The target was a putative Hsp90 co-chaperone (Tebp) from Strongyloidea, possibly a single domain of it.

Target sequence: MAVRQPPVTWAQRESFLYVTIEIDDVTVEDLTADSSKLHFKGTSHTEVYEATLEFFDEIVGSEMKRTPTNTRVIELNIPKKDAKWWPRLLKEKGKGFRLPSMGRLRKIGA

Starting nanobody (VHH), numbered sequentially along the chain: QVQLVESGGGLVQAGGSLRLSCVVSGSILRGYVMGWYRQAPGKQRELVAAINDLDLTVYVDSVKGRFTISKDNAKKTVYLQMNSLKPEDTADYFCNLEYAFSPEDDVWGQGTQVTVSS

Computed backbone of the complex, before any changes:
């Protein structure tokens, strides 16, 4: 069985990223970040999900925190290295994860 | 409705310290970011420091190691401890409350003046 890509949504403020991995009931096997990338691997209902997100700009991956009260999906709080508005989540245009049209906030056209 | 009231500004000698407070009245929801911004005459308002509901912090480089943002959830108060103050820190300091998922709910305080004399 091929490994699936998880749905990912996001929002931002000047100082922080908010990234949600939209897989419920997940057992996390890896959730790590460095200065530019996030790697996730996990299993939900016998399906294996894996993704590497290479962000638009630098983050402070060592300060990443998962929201502790969310019981269904993975909500991540990630400080930006340089506080500024990003035009997109990922370094590469047009690549990446399906983005739902609702429930996210970002500065568009900056 | 939410209101922010800053206090703690004033006149201080270079090298001195001040502690700003921002008291939130009204309901606060999860997913918030509170921040301190400053604006010197003729300049744009700029971020100084921010803290979110998970206590993650961000600082502008010019204040790292000198300023500390913190919060007291029980008092619904955010603080900015400003040490080793320099004349270039002179500005109006504004408290801000915002939500990542509801940008229309951003709230600003009226500001508190900090003046650092050389």
């Amino acid at each position: 069985m091929a490994v699936r890509q998880p749905p990912v949504t996001w929002a931002q403020r000047e100082s922080f990223l908010y990234v949600t991995i939209e897989i419920d009931d997940v057992t996390v096997e890896d959730l790590t970040a460095d200065s530019s990338k996030l790697h996730f691997k996990g299993t939900s209902h016998t399906e294996v999900y894996e993704a590497t997100l290479e962000f638009f700009d630098e983050i402070v991956g060592s300060e990443m925190k998962r929201t502790p009260t969310n019981t269904r999906v993975i909500e991540l709080n990630i400080p930006k290295k340089d506080a500024k508005w990003w035009p997109r989540l990922l370094k590469e245009k047009g690549k990446g994860f399906r983005l739902p049209s609702m429930g996210r906030l970002r500065k568009i056209g900056a | 409705q939410v209101q922010l009231v800053e206090s703690g500004g004033g006149l201080v000698q270079a090298g001195g310290s001040l502690r700003l407070s921002c008291v939130v009245s009204g309901s606060i929801l999860r997913g918030y970011v509170m921040g301190w911004y400053r604006q010197a005459p003729g300049k744009q308002r700029e971020l100084v420091a921010a803290i979110n509901d998970l206590d993650l912090t961000v600082y502008v480089d010019s204040v790292k190691g000198r300023f500390t943002i913190s919060k007291d959830n029980a008092k619904k108060t955010v603080y900015l401890q400003m040490n080793s103050l320099k004349p270039e820190d002179t500005a109006d300091y504004f408290c801000n409350l915002e939500y990542a998922f509801s940008p229309e709910d951003d709230v600003w305080g009226q500001g508190t003046q900090v003046t650092v004399s050389s």

All structures and binding outcomes below were computational predictions, not measurements.

Trial 1 introduced F101->G into CDR3 of the starting design, the initial reference. F101 had packed against target A11. Predicted binding fell steeply, and no reliable pose was obtained. Glycine removes the aromatic ring and loosens the backbone, so the loop probably lost a hydrophobic contact, some of its shape, or both.

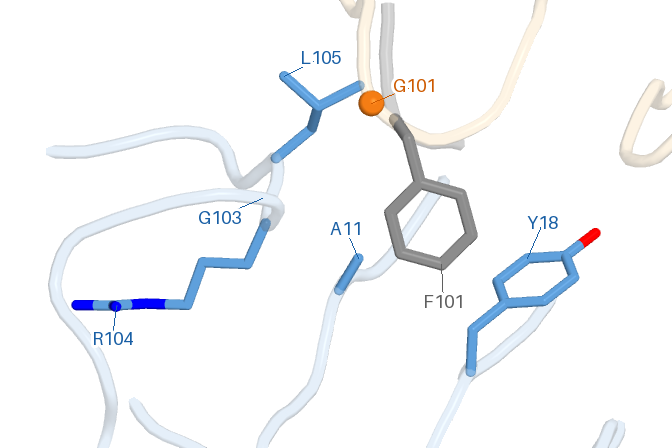
Binder edit F101->G overlaid on the reference pose near target A11, Y18 and L105, with the old side chain gray, the new residue orange and target residues blue. Throughout, dashed lines are the polar contacts of just the one model drawn; some don't hold up in repeat predictions, and the text doesn't count them.

Trial 2 combined I28->V and G31->N in CDR1 with D105->E in CDR3. None of the original residues had a consistent contact with the target. Carrying these edits, the binder was predicted to bind more strongly than the reference, and it became the new reference. The replacements made no consistent contacts either, so the interface did not explain the gain, and no single edit could be credited.

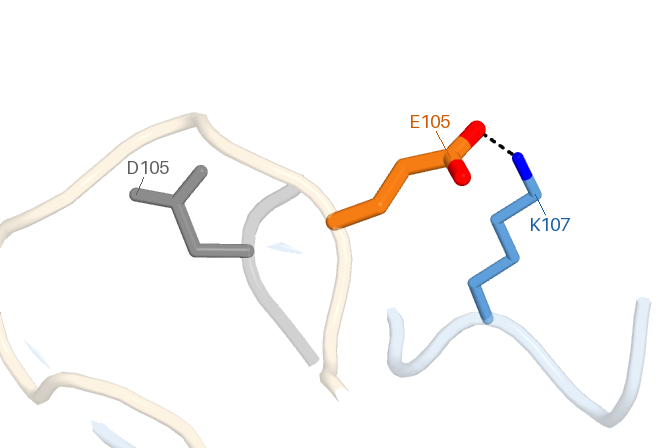
Binder edit D105->E, with target K107.

Trial 3 tested Y99->A in CDR3, where the tyrosine had only grazed target R13. In the model, the edit appeared to compromise binding severely. A99 lay marginally against target R13 and W85, and the pose shifted. Binder N31 and V33 gained contacts with target R13, and binder D61 formed a salt bridge with target K81, but binder L54, L56 and V58 lost their packing on target K65, E63 and S15, respectively. Y99 may have supported the loop conformation that seated the binder, despite touching little itself.

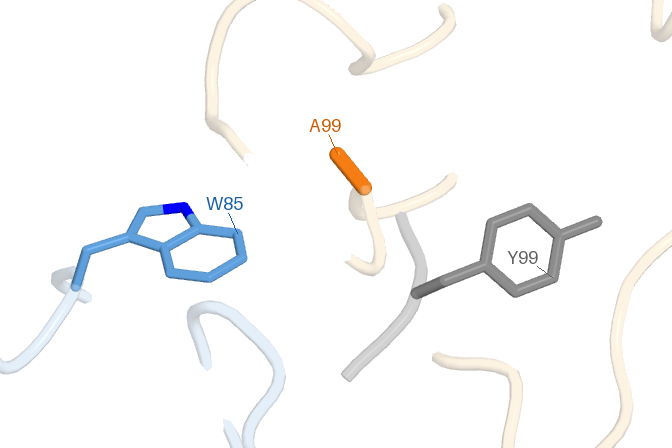
Binder edit Y99->A near target W85, with the earlier binder overlaid on the variant's pose.

Trial 4 made the CDR3 edit E98->D. The glutamate had packed against target R13 and formed a salt bridge with it. The edit registered as a loss for predicted binding. D98 kept both interactions, so the contacts alone did not account for the result. Being one methylene shorter, aspartate may have reached the arginine with poorer geometry.

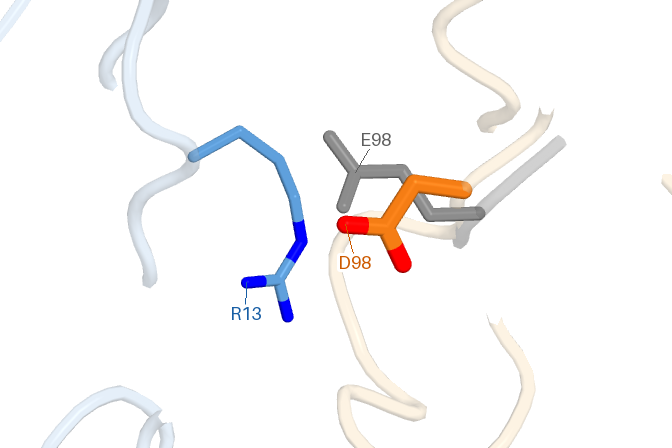
Binder edit E98->D, with target R13.

Trial 5 changed three CDR2 residues: A50->V, I51->F and N52->S. A50 had brushed target S15 and F16, I51 had brushed F16, and N52 had packed on F16 while hydrogen bonding to target N77. Predicted binding after these edits was much worse than that of the reference. The new residues kept the same contacts, although binder L54 no longer packed on target N77. Added bulk at 50 and 51 or the shorter side chain at 52 could have distorted the loop, but these effects were not separable.

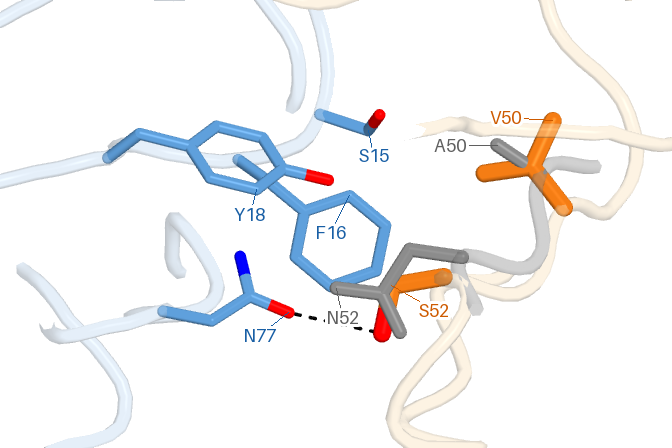
Binder edits N52->S and A50->V, with target S15, F16, Y18 and N77.

Trial 6 placed A100->D in CDR3, at an alanine that had packed against target Y18. Following the edit, the complex was predicted to be far less stable, and the binder had no well-defined placement. A carboxylate is costly to strip of water, which probably made it a poor partner for this aromatic surface.

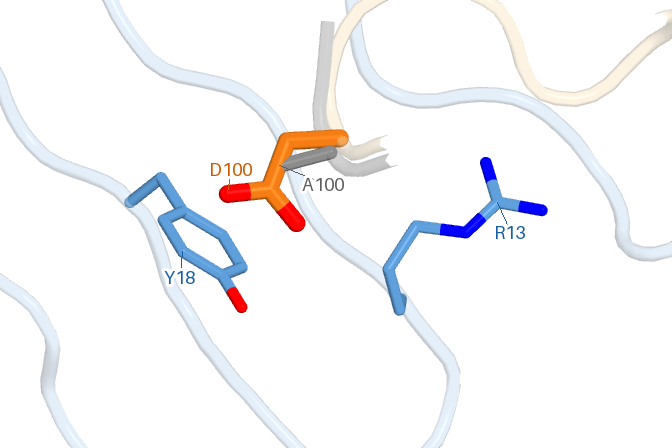
Binder edit A100->D overlaid on the reference pose, with target R13 and Y18.

Trial 7 reversed a charge in CDR3 with E105->R. The glutamate had made no lasting contact with the target. Predicted binding stayed about the same, and the reference kept E105. The arginine also found no partner, consistent with a position outside the interface where the sign of the charge mattered little.

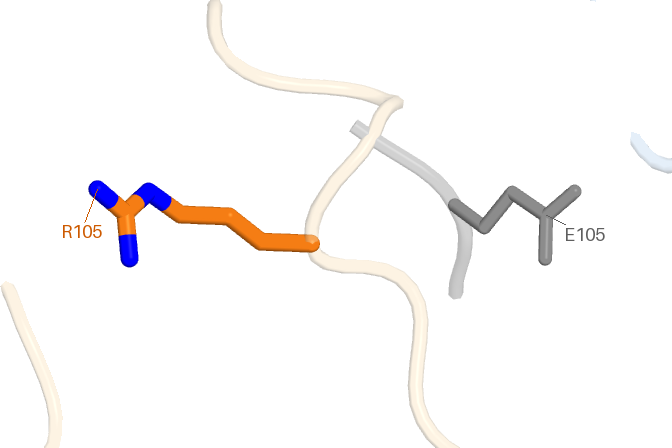
Binder edit E105->R, with the earlier binder overlaid on the variant's pose and no target residue close enough to draw.

Trial 8 introduced S102->R at another CDR3 position without a steady target contact. With this edit, the design was predicted to be a stronger binder than the reference, which it replaced. R102 formed no persistent contact either, leaving the improvement unexplained by the interface. An indirect effect on the loop's conformation was one possibility.

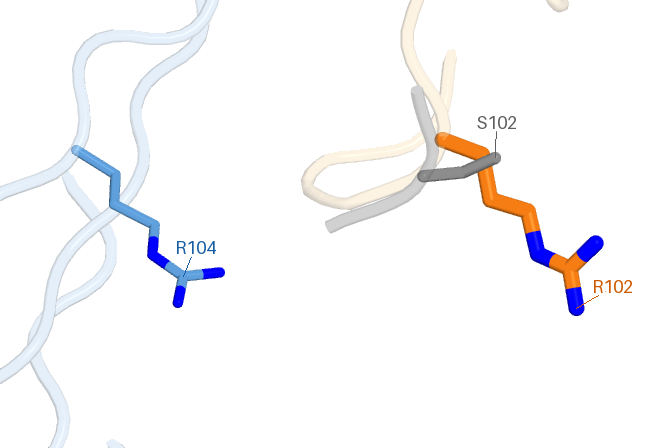
Binder edit S102->R, with target R104.

Trial 9 combined R30->L in CDR1, I51->M in CDR2 and A100->M in CDR3. R30 had formed a salt bridge with target E75, I51 had grazed target F16, and A100 had packed on target Y18. Computationally, the set appeared to weaken binding. L30 lost hold of the target, while M51 still grazed F16. M100 spread across target A11, Q12, R13 and Y18, and binder Y99 gained a backbone hydrogen bond to R13. Loss of the salt bridge was a plausible cause, although the methionines may also have fitted poorly.

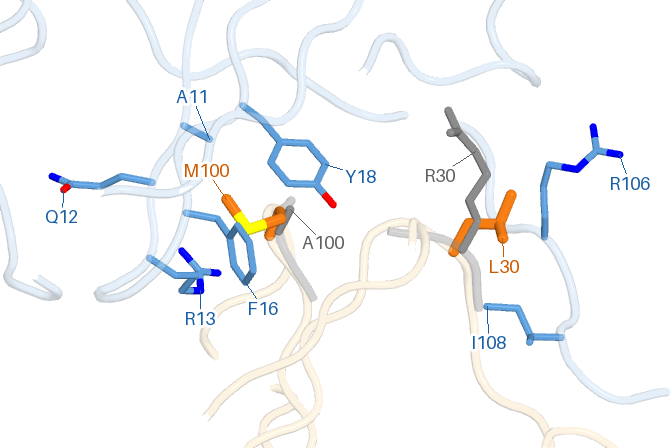
Binder edits A100->M and R30->L, with the earlier binder overlaid on the variant's pose and target A11, Q12, R13 and Y18 among the residues drawn.

Trial 10 tested A100->L alone, again replacing the alanine that lay on target Y18. This amounted to a large loss for predicted binding. L100 packed on target A11 and Y18, but neighbouring binder F101 lost the contact it had with Y18 in the reference, and binder K64 came close to the like-charged target K81. The branched leucine probably crowded F101 away. Flexible methionine may have been accommodated more easily in trial 9, though the accompanying edits clouded that comparison.

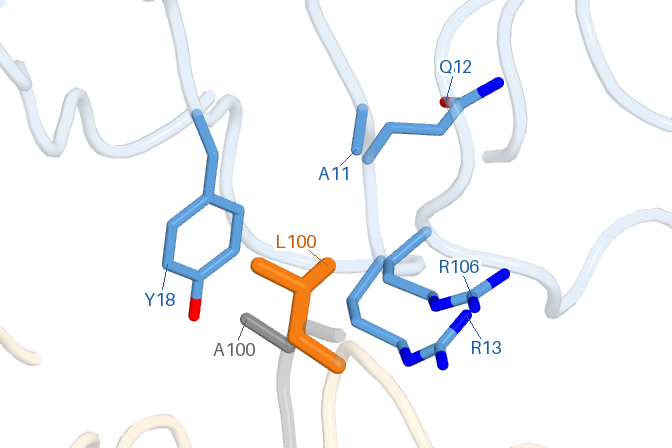
Binder edit A100->L, with target A11, Q12, R13, Y18 and R106.

Trial 11 made the CDR3 edit D106->Y, replacing an aspartate that had formed a salt bridge with target R13. Predicted binding after the edit was better than that of the reference, and the variant was carried forward. Binder Y106 only brushed target R106, while binder V33 gained packing on target R13. Because binder E98 already paired with R13, a second carboxylate may have added little, and its removal may have let the arginine settle against V33.

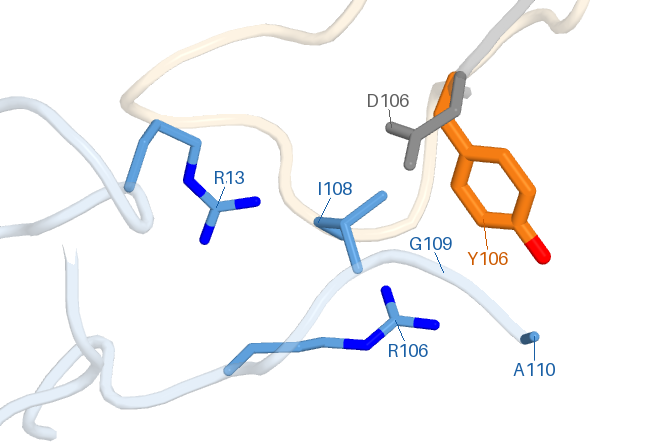
Binder edit D106->Y, with target R13, R106 and I108 to A110.

Trial 12 introduced E98->Y at the CDR3 glutamate that packed on target R13 and formed a salt bridge with it. Following this edit, the modelled complex was much less stable, and no pose could be assigned with confidence. Tyrosine removed the remaining acidic partner of R13 and added a bulky ring. Together with trial 4, this suggested that both the charge and the reach of glutamate mattered.

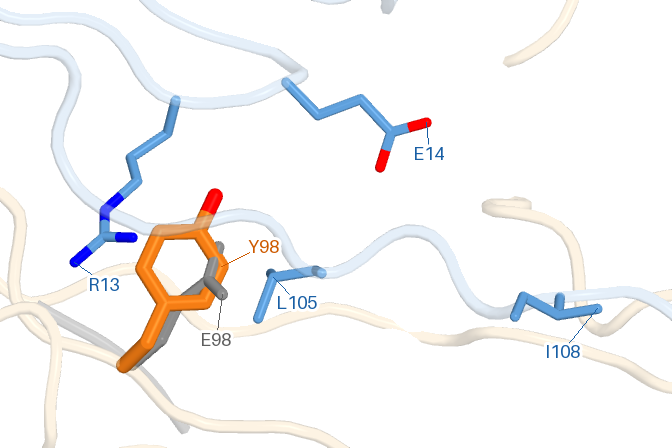
Binder edit E98->Y, with target R13, E14, L105 and I108.

Trial 13 combined A50->Y and N52->R in CDR2 with Y106->S in CDR3. A50 had lightly touched target S15 and F16, N52 had engaged target F16 and N77, and binder Y106 had brushed target R106. Predicted binding dropped sharply, with no dependable pose. Two much larger side chains beside target F16 could have obstructed the approach of CDR2, but no edit's contribution was isolated.

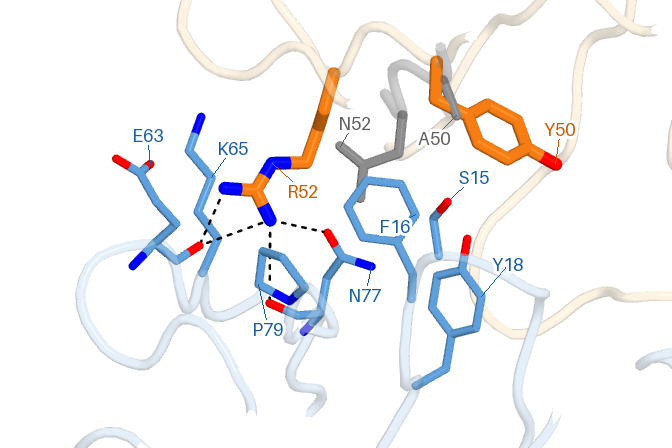
Binder edits N52->R and A50->Y, with target residues including S15, F16, Y18 and N77.

Trial 14 brought together N52->L in CDR2 and Y99->K and F101->I in CDR3. N52 had packed on target F16 and hydrogen bonded to target N77, Y99 had grazed target R13, and F101 had rested on target A11 and Y18. So edited, the design was expected to be a far weaker binder than the reference. Its placement on the target was unresolved. Leucine cannot form a side-chain hydrogen bond, lysine would add positive charge near R13, and isoleucine lacks a flat ring, so any of the three might have contributed.

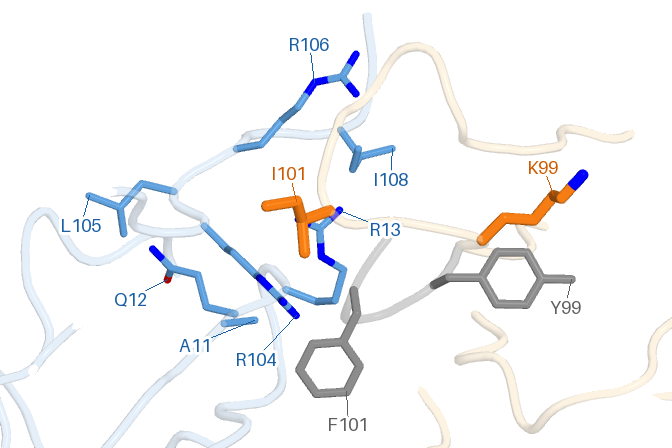
Binder edits F101->I and Y99->K overlaid on the reference pose, with target A11, Q12, R13 and R104 to R106 among the residues drawn.

Trial 15 tested Y106->Q in CDR3, where the tyrosine had made slight contact with target R106. The edit appeared neutral in the prediction, and the reference retained the tyrosine. Binder Q106 had no steady target contact. The ring thus seemed dispensable, suggesting that the gain in trial 11 owed more to removing aspartate than to adding tyrosine.

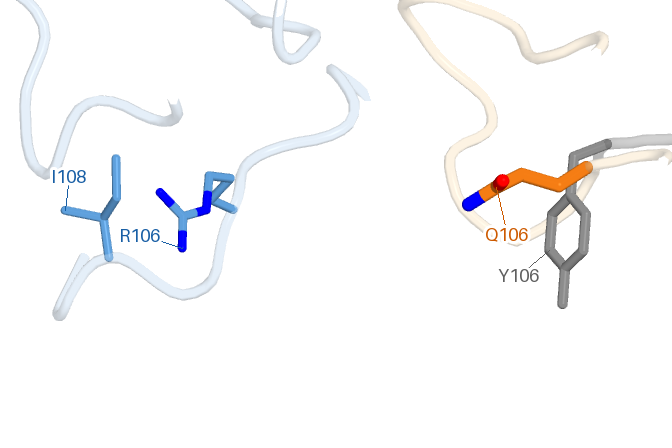
Binder edit Y106->Q, with target R106 and I108.

Trial 16 combined I51->N and T57->D in CDR2 with P103->D in CDR3. I51 had grazed target F16, T57 had grazed target F16 and P79, and P103 had made a backbone hydrogen bond to target R106. On balance, the edits were a loss for computed binding. N51 still grazed F16, whereas D57 lost contact. D103 exchanged the hydrogen bond for a salt bridge with target R13, which also gained backbone hydrogen bonds from binder Y99 and A100 but no longer packed against binder V33. This echoed the arrangement with D106, again hinting that a second acid at R13 was unhelpful, although losing the rigid proline or making either CDR2 edit could equally have been responsible.

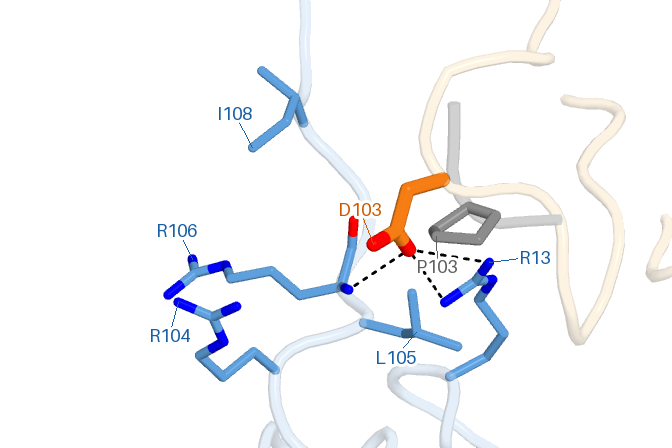
Binder edit P103->D, with target R13, R104 to R106 and I108.

Trial 17 introduced I51->M, N52->M and L56->E in CDR2. I51 had brushed target F16, N52 had engaged target F16 and N77, and L56 had packed against target F16, E63, K65, N77 and P79. Modelled binding after these edits was far worse than that of the reference. The binder adopted a different pose, with M51 out of contact, M52 on target R13, and E56 near the like-charged target E14. Putting a charge in place of the extensively packed leucine probably helped dislodge CDR2, as may the loss of the N52 hydrogen bond.

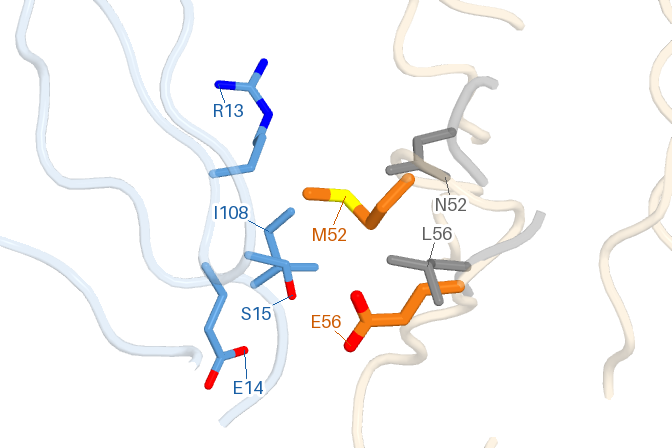
Binder edits L56->E and N52->M, with target R13, E14, S15 and I108 and the earlier binder overlaid on the variant's pose.

Trial 18 made one edit in each CDR: V33->T, L56->I and E98->I. V33 had packed on target R13 and F16, L56 had occupied the patch around target F16 and P79, and E98 had paired with R13. Following these edits, the predicted complex was far less stable and lacked a credible pose. Loss of the E98 salt bridge was a likely contributor, in line with trial 12, but the added polarity at 33 and altered branching at 56 were not tested separately.

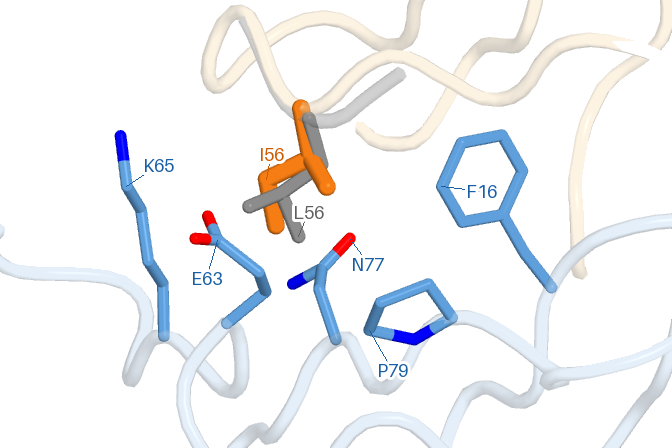
Binder edit L56->I, with target F16, E63, K65, N77 and P79.

The best design overall was that of trial 11, carrying I28->V, G31->N, S102->R, D105->E and D106->Y. It had a confidently modelled interface and was predicted to bind far better than the starting nanobody.

Final sequence: QVQLVESGGGLVQAGGSLRLSCVVSGSVLRNYVMGWYRQAPGKQRELVAAINDLDLTVYVDSVKGRFTISKDNAKKTVYLQMNSLKPEDTADYFCNLEYAFRPEEYVWGQGTQVTVSS

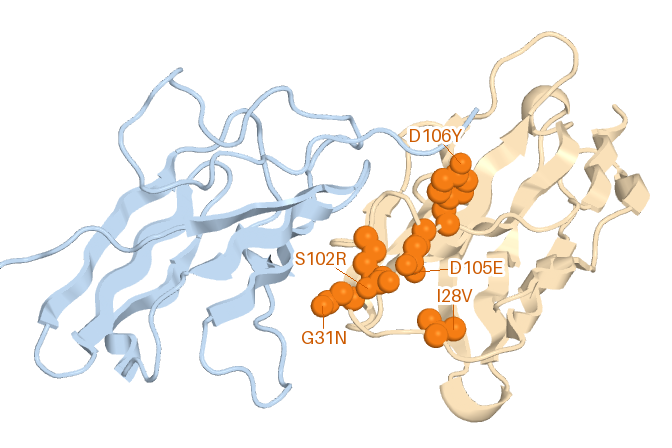
The whole final complex, with the target pale blue, the binder pale orange and side chains that differ from the start shown as orange spheres.

The predictions favored a binder that covered target F16 and its surroundings with a closely fitted CDR2. Leucines at binder positions 54 and 56 and valine at 58 supplied the packing, the backbone of L54 hydrogen bonded to target K65, and the small, polar N52 hydrogen bonded to target N77. Every variant that replaced N52, L56 or A50 was predicted to be much worse, though always alongside other edits. In CDR1, binder V33 bridged target R13 and F16, and binder R30 supplied a positive partner for target E75.

In CDR3, the predictions favored glutamate at 98 as the sole acidic partner of target R13, tyrosine at 99, a small nonpolar alanine at 100 against target Y18, and phenylalanine at 101 against target A11 and Y18. Binder P103 added a backbone hydrogen bond to target R106. They disfavored shortening or neutralizing E98, stripping the ring from 99 or 101, and placing aspartate or leucine at 100, and extra contacts did not by themselves mean better predicted binding. The modelled gains came from the periphery, including arginine at binder position 102 and an uncharged residue at binder position 106, with the central contacts left in place.